The target is a class I SAM-dependent methyltransferase from Gammaproteobacteria, possibly just one domain of it.

Target sequence: PYNLLDVGSASGLTLECFANIGIDAWGIENNRHVHAQTPKKWLHRNLLGDVTKLPFEDQSFDVIYDTCLCYVPEDLIDAAIKELYRVTRI

Starting nanobody, numbered sequentially along the chain: QVQLQESGGGLVQPGGSLRLSCAASGLIDSIEYMGWFRQAPGKEREFVAMIDIDDGDTDYADSVKGRFTISRDNGKNTVYLQMDSLKPEDTAVYYCAALYYYYDDDGLLYGTVSWGQGTQVTVSS

In silico complex, binder last:
Amino acid sequence: PYNLLDVGSASGLTLECFANIGIDAWGIENNRHVHAQTPKKWLHRNLLGDVTKLPFEDQSFDVIYDTCLCYVPEDLIDAAIKELYRVTRI
Amino acid sequence: QVQLQESGGGLVQPGGSLRLSCAASGLIDSIEYMGWFRQAPGKEREFVAMIDIDDGDTDYADSVKGRFTISRDNGKNTVYLQMDSLKPEDTAVYYCAALYYYYDDDGLLYGTVSWGQGTQVTVSS
Repeated sequence: PYNLLDVGSASGLTLECFANIGIDAWGIENNRHVHAQTPKKWLHRNLLGDVTKLPFEDQSFDVIYDTCLCYVPEDLIDAAIKELYRVTRI
Repeated sequence: QVQLQESGGGLVQPGGSLRLSCAASGLIDSIEYMGWFRQAPGKEREFVAMIDIDDGDTDYADSVKGRFTISRDNGKNTVYLQMDSLKPEDTAVYYCAALYYYYDDDGLLYGTVSWGQGTQVTVSS
């Protein structure tokens, strides 16, 4: 099974879809109001947090699914990319 | 940080009842949800029940609806799982979970889940 991180995961609705095809997925979302809509069954996998300082250990994920880098402020984009690199298995 | 301590597990015959308790300590004012997950041997941890600490709204896995009831105490730092009409399929380690928010040293807001160490529930076959 793959370890996948969905960056900008919103309310985490895709986690069920990934689980149905055997992908071990996590989500991270920085908008508290959007995150609060997470189904209770997925609250343990759809986390609130920021891409510039991910709450995961180094090399935790095989795949990064990212929909939010284009929204990261210019002065923070380097930190975001470093974090995505850090948590990816290479 | 939030620390969780479960109690109330044990051995029961089919059709029996157990009541689990989970007490939270630490950043308890930051807790939004508390609930229960379970893990049977050889299976992944699965959702059982969750309660919104502030408004009392509840949700249950389909497999336990009508048999299990989650509730909270007036202090909002302890939750209970009343398990009735127990079946051998309910045998698992039951974990208390709390979703809470915190700010890190850089002022970034995080939402995360703390887990208890688990309590064994065994329903004899």

Every structure and mutation effect here comes from computational prediction, not measurement.

Is L99I likely to hurt the interaction? The nanobody's L99, in the CDR3 loop, rests against the target's L43. No, it is predicted to help, and it is kept. Isoleucine touches the same residue, so the contacts don't explain the gain, though its branch near the backbone may suit the local shape.

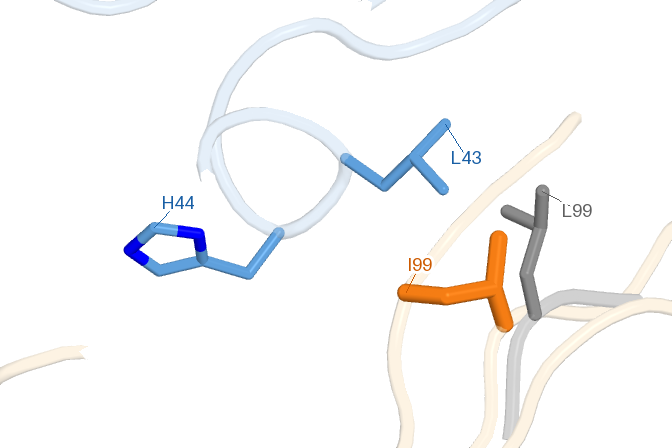
L99I beside target L43 and H44, with the old side chain in gray, the new one in orange and target residues in blue. In every panel, a dashed line is a polar contact in that particular model; the description keeps to bonds found in a majority of the models.

Would the nanobody bind better or worse after D104Y+L109F? In CDR3, D104 forms a salt bridge with target K53, while L109 lies against target R32 and L48. Worse, the prediction says, so both are dropped. F109 keeps its partners, but Y104 touches K53 without pairing charges, and binder L108 loses contact with that lysine. Disruption around K53 may be the cost, though this round cannot separate the two mutations.

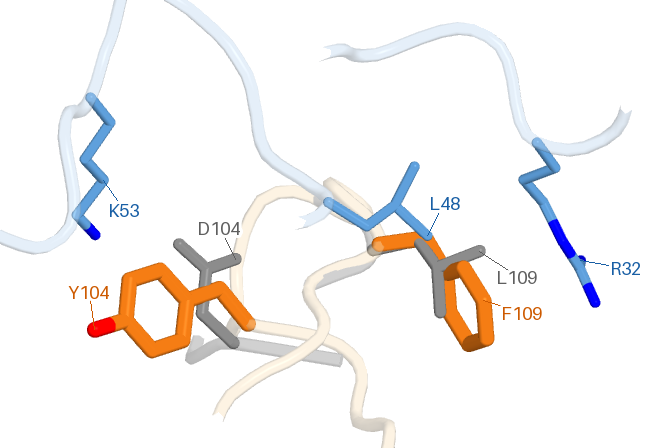
D104Y+L109F with target R32, L48 and K53.

What is the expected outcome of G111S, at a CDR3 glycine whose backbone hydrogen-bonds to that of target L48? Binding is predicted to improve, and serine joins I99 in the best design so far. S111 preserves that bond, adds another to the L48 backbone and nestles against the residue, while binder I99 now reaches target H44. A small hydroxyl side chain plausibly reinforces the pairing with this target strand.

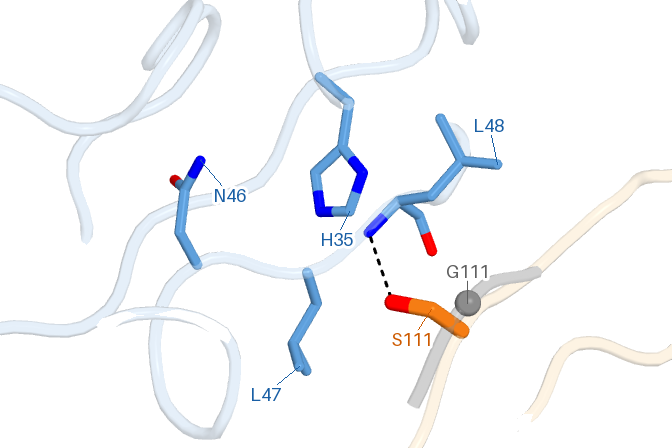
G111S with target H35, N46, L47 and L48.

Does D59G, which removes a CDR2 side chain lying against target K40, favor or disfavor binding? Neither, in the prediction, so D59 stays. Glycine hardly reaches the lysine, suggesting that this contact contributes little.

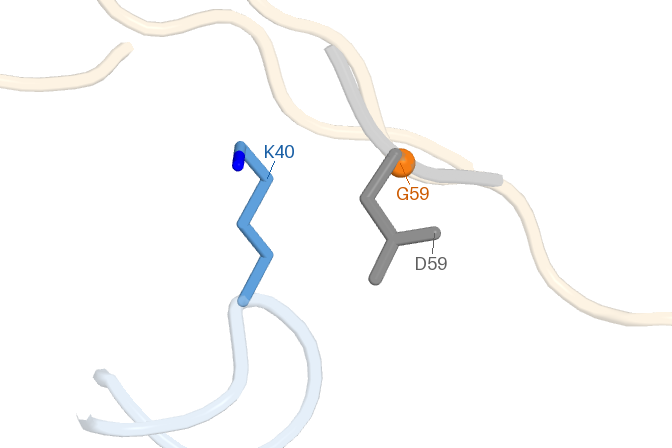
D59G beside target K40.

Would L109M, at the CDR3 leucine touching target R32 and L48, count as affinity maturation? No, predicted affinity stays flat, and leucine remains. Methionine meets the same two residues, so one greasy side chain seems able to stand in for another.

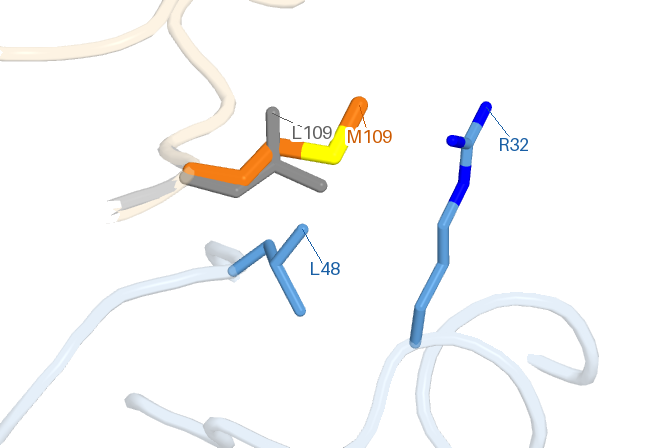
L109M with target R32 and L48.

Is T58Q, at a CDR2 threonine that only grazes target K40, likely to hurt? No, the modelled interaction stays about the same, and the mutation is left out. Glutamine finds no lasting contact, as might be expected at the fringe of the interface.

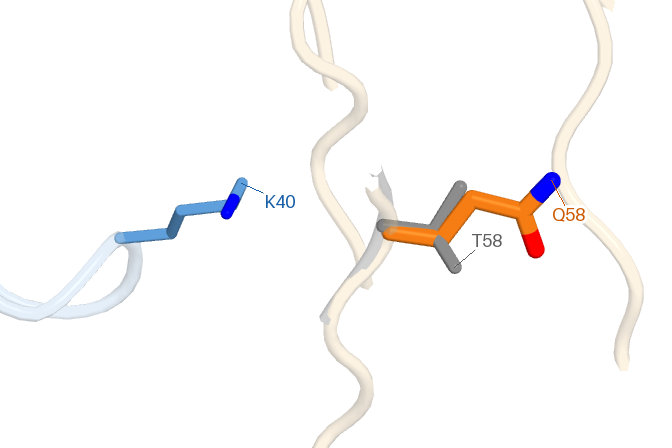
T58Q near target K40.

Would binding be better or worse after Y110Q? This CDR3 tyrosine lies against target G49 and P55 and hydrogen-bonds to the backbone of target K53. Worse, by prediction, so tyrosine stays. Glutamine only brushes the surface, the hydrogen bond disappears, and binder L108 loses its K53 contact. A flexible polar chain probably cannot replace the ring's broad fit against this target loop.

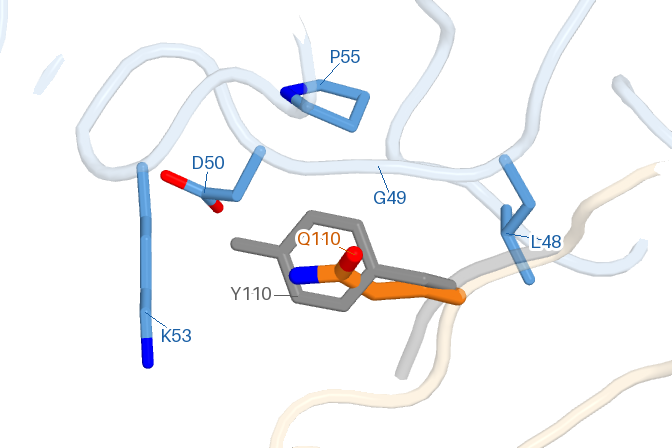
Y110Q with target L48, G49, D50, K53 and P55.

What should we expect from Y110M, which puts a hydrophobic chain where the same tyrosine meets target G49, K53 and P55? Predicted binding falls below that of the best design so far, and the mutation is rejected. Methionine holds on to G49 but loses P55 and the hydrogen bond, and binder L108 again parts from K53. Hydrophobicity alone appears insufficient here.

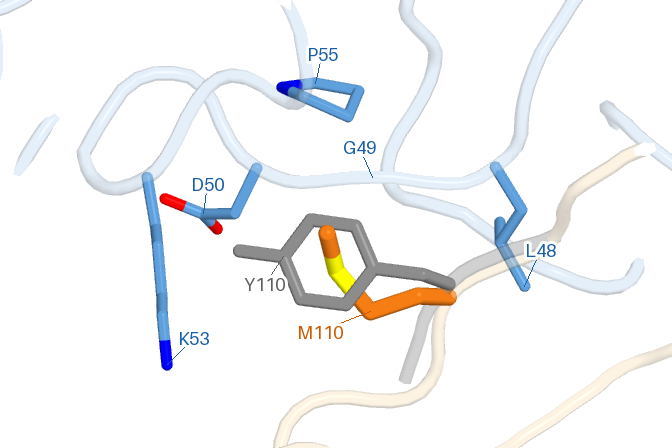
Y110M with target L48, G49, D50, K53 and P55.

Does L108K favor or disfavor binding, given that this CDR3 leucine touches target D50 and K53? It is predicted to do neither, and leucine is retained. The new lysine forms a salt bridge with D50, but binder D104 and D106 both lose theirs with K53. The gain and losses may cancel, or these charge pairs may simply be worth little.

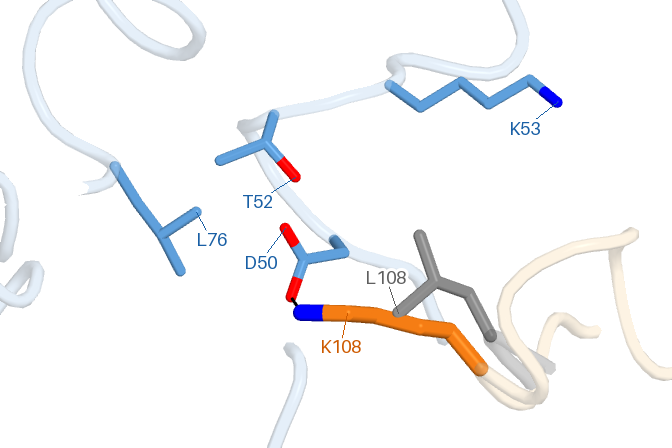
L108K with target D50, T52, K53 and L76.

Would Y101N+Y110W mature affinity? In the best design so far, CDR3's Y101 leans on target H35, while Y110 covers target G49 and P55 and bonds to the K53 backbone. No, predicted affinity erodes sharply, and the pair is discarded. N101 has no stable partner. W110 spreads over target G49, D50, K53 and P55 but lacks tyrosine's hydrogen bond. Either loss could matter, and the larger ring evidently does not make up for them.

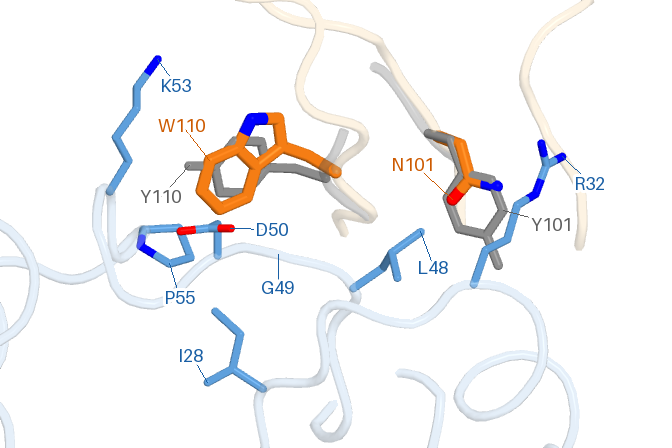
Y101N+Y110W with target residues including R32, G49, D50, K53 and P55.

Is L109F alone likely to hurt, where the binder's leucine meets target R32 and L48? No, the predicted interaction is about the same, and L109 stays. Phenylalanine keeps both contacts, as methionine did. This points toward D104Y, or the combination, as the trouble in the second round, although the design has since gained S111.

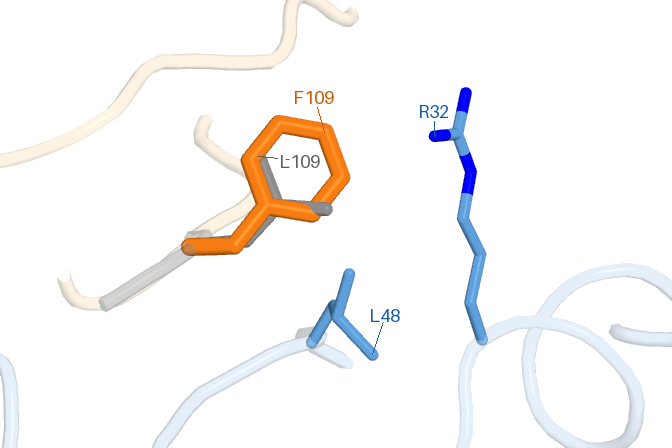
L109F with target R32 and L48.

Would the nanobody bind better or worse with Y33M, at a CDR1 tyrosine resting on target K40 and L43? Neither: computed binding is similar, so the mutation is not adopted. Methionine touches both residues, suggesting that this spot does not need an aromatic ring.

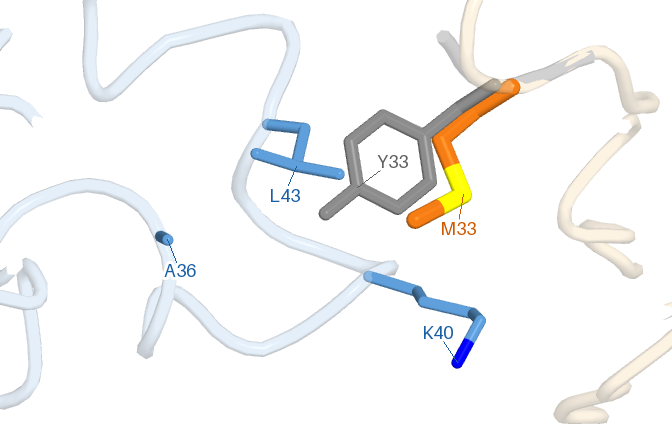
Y33M with target A36, K40 and L43.

What is the expected outcome of D52S, at a CDR2 aspartate just within reach of target K40? Predicted binding is comparable, and D52 remains. Serine is equally peripheral, so the negative charge was probably doing little for the interface.

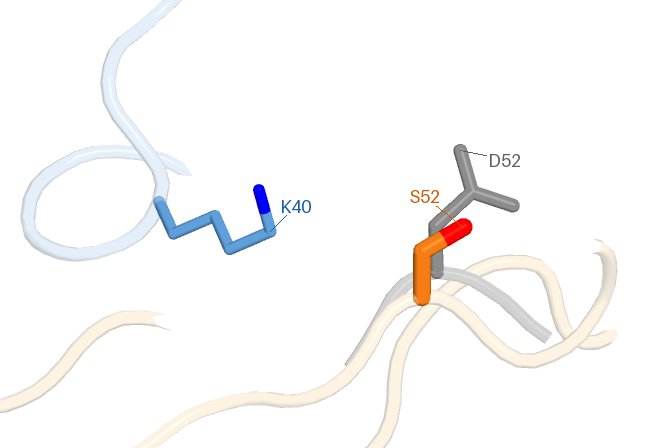
D52S near target K40.

Does D57E, which lengthens the CDR2 acid salt-bridged to target K40, favor or disfavor binding? Neither, as modelled, and aspartate is kept. Glutamate makes the same bridge, presumably because the flexible lysine can accommodate either length.

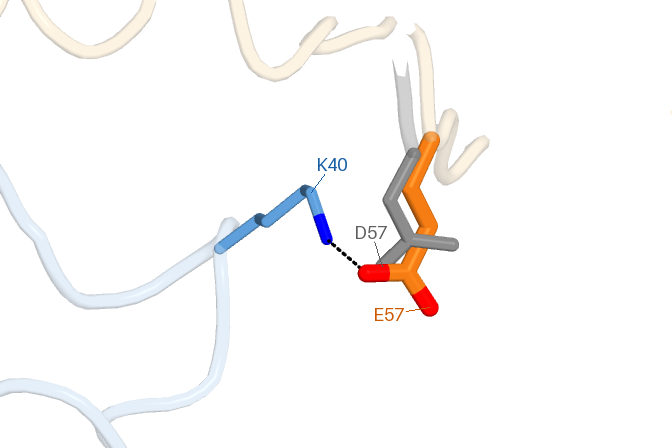
D57E beside target K40.

Would T58V be affinity-maturing, at the binder threonine that skims target K40? No, expected affinity is level, and T58 stays. Like glutamine, valine makes no persistent contact, so this position seems to have little say in binding.

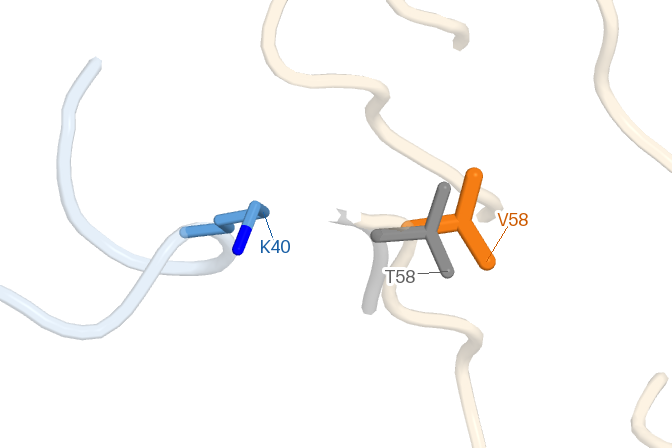
T58V near target K40.

Is L109I+Y110L likely to hurt? Binder L109 sits against target R32 and L48, and Y110 engages target G49, P55 and the K53 backbone. Yes, it is predicted to hurt badly, and neither mutation survives. I109 keeps its contacts, but L110 retains only G49. Binder L108 also loses K53, while binder Y101 gains a hydrogen bond to target H35. Earlier rounds make the missing tyrosine the likelier cause, though neither mutation is tested alone.

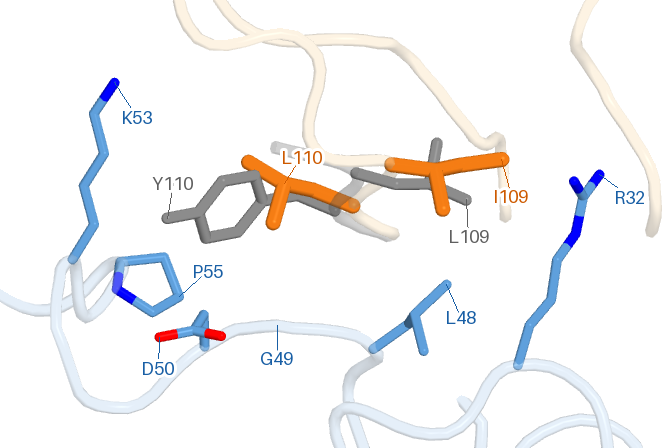
L109I+Y110L with target R32, L48, G49, D50, K53 and P55.

Would binding be better or worse after Y103D, at a CDR3 tyrosine in glancing contact with target R32? It is predicted to be similar, so Y103 remains. Aspartate could in principle pair with arginine, but here it settles on no target residue, and there was apparently little to lose.

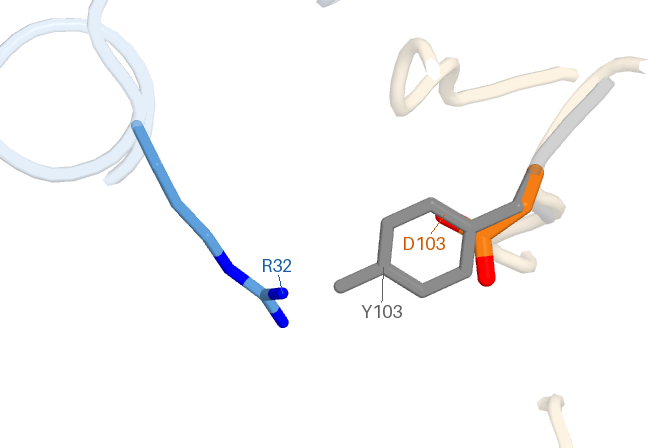
Y103D near target R32.

What should we expect from L108G+S111Y? In CDR3, L108 touches target D50 and K53, and S111 makes two hydrogen bonds to the backbone of target L48. Predicted binding is severely impaired, and the pair is set aside. G108 loses steady contact with the target. Y111 keeps the backbone pairing and presses against target H35 and L48, but serine's extra bond is gone. Lost contacts, a floppier loop or crowding by the ring could each contribute.

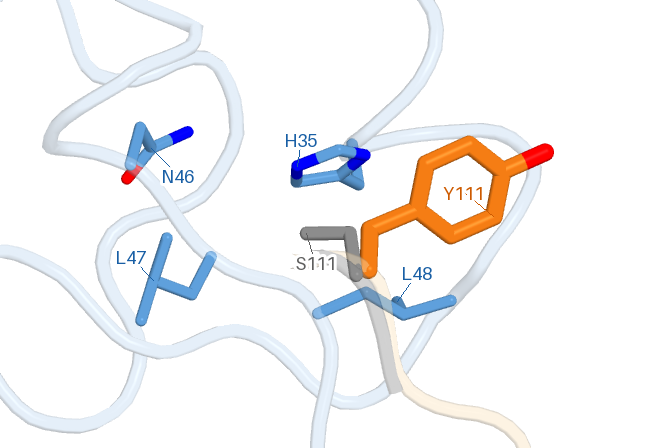
S111Y, from L108G+S111Y, with target H35, N46, L47 and L48.

Does Y33E+D106R favor or disfavor binding? CDR1's Y33 rests on target K40 and L43, and CDR3's D106 forms a salt bridge with target K53. The pair is predicted to favor binding, and both mutations are kept. E33 preserves its two contacts and adds a salt bridge to K40, while R106 trades the K53 bridge for a hydrogen bond to target T52. Binder D104 also loses its bridge to K53, and L108 its contact there. Since uncharged methionine at 33 made little difference, the new charge pair is an appealing explanation, but R106 may matter just as much.

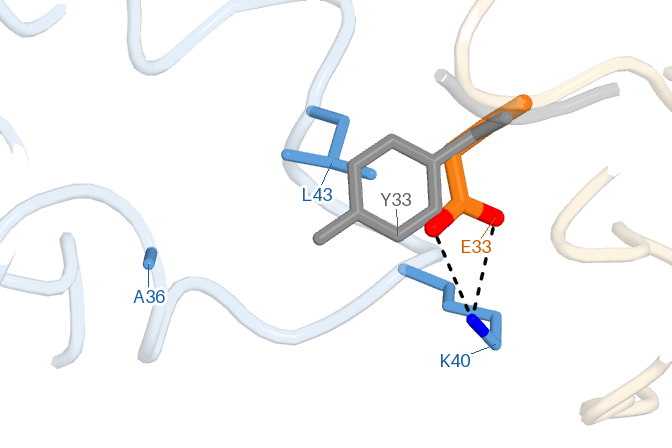
Y33E, from Y33E+D106R, with target A36, K40 and L43.

The best design overall carries Y33E+L99I+D106R+G111S. It is predicted to bind far better than the starting nanobody, and its interface is modelled with confidence.

Final sequence: QVQLQESGGGLVQPGGSLRLSCAASGLIDSIEEMGWFRQAPGKEREFVAMIDIDDGDTDYADSVKGRFTISRDNGKNTVYLQMDSLKPEDTAVYYCAAIYYYYDDRGLLYSTVSWGQGTQVTVSS

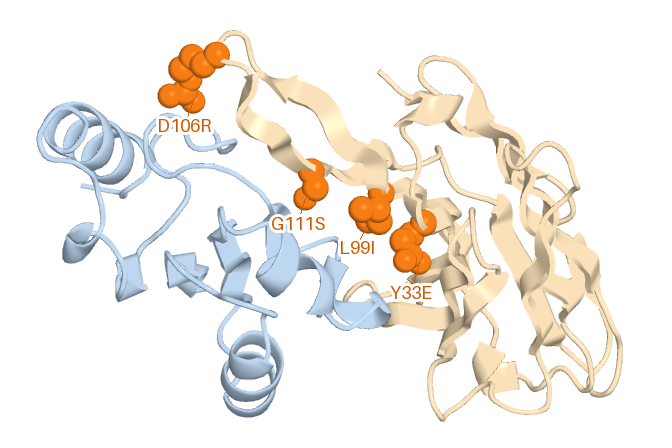
The final complex, with the target in pale blue, the nanobody in pale orange and the side chains changed from the start as orange spheres.

So what does this target want from a binder? The predictions favor a CDR3 fitted closely to the target's L48 strand and the loop after it. Tyrosine is preferred at binder position 110, where it covers target G49 and P55 and hydrogen-bonds to the K53 backbone. At 111, a small serine adds to the backbone pairing with target L48, and at 99, isoleucine does better than leucine beside target L43 and H44. Position 109 is more forgiving, accepting leucine, methionine or phenylalanine against target R32 and L48.

Around target K40, the favored design offers acids at binder positions 33 and 57, with either length tolerated at 57. E33 is supported only together with R106, which reaches target T52. Binder F37, V113 and W115 against target H44, and F47 and M50 against target K41 and K40, supply further packing, though their importance is untested. The mutations tried at 52, 58, 59 and 103 make little predicted difference.

Above all, the predictions argue against replacing Y110, since every design without it fares worse. On the weaker evidence of paired mutations, they also discourage tyrosine at 104 or 111 and shrinking the side chains at 101 or 108.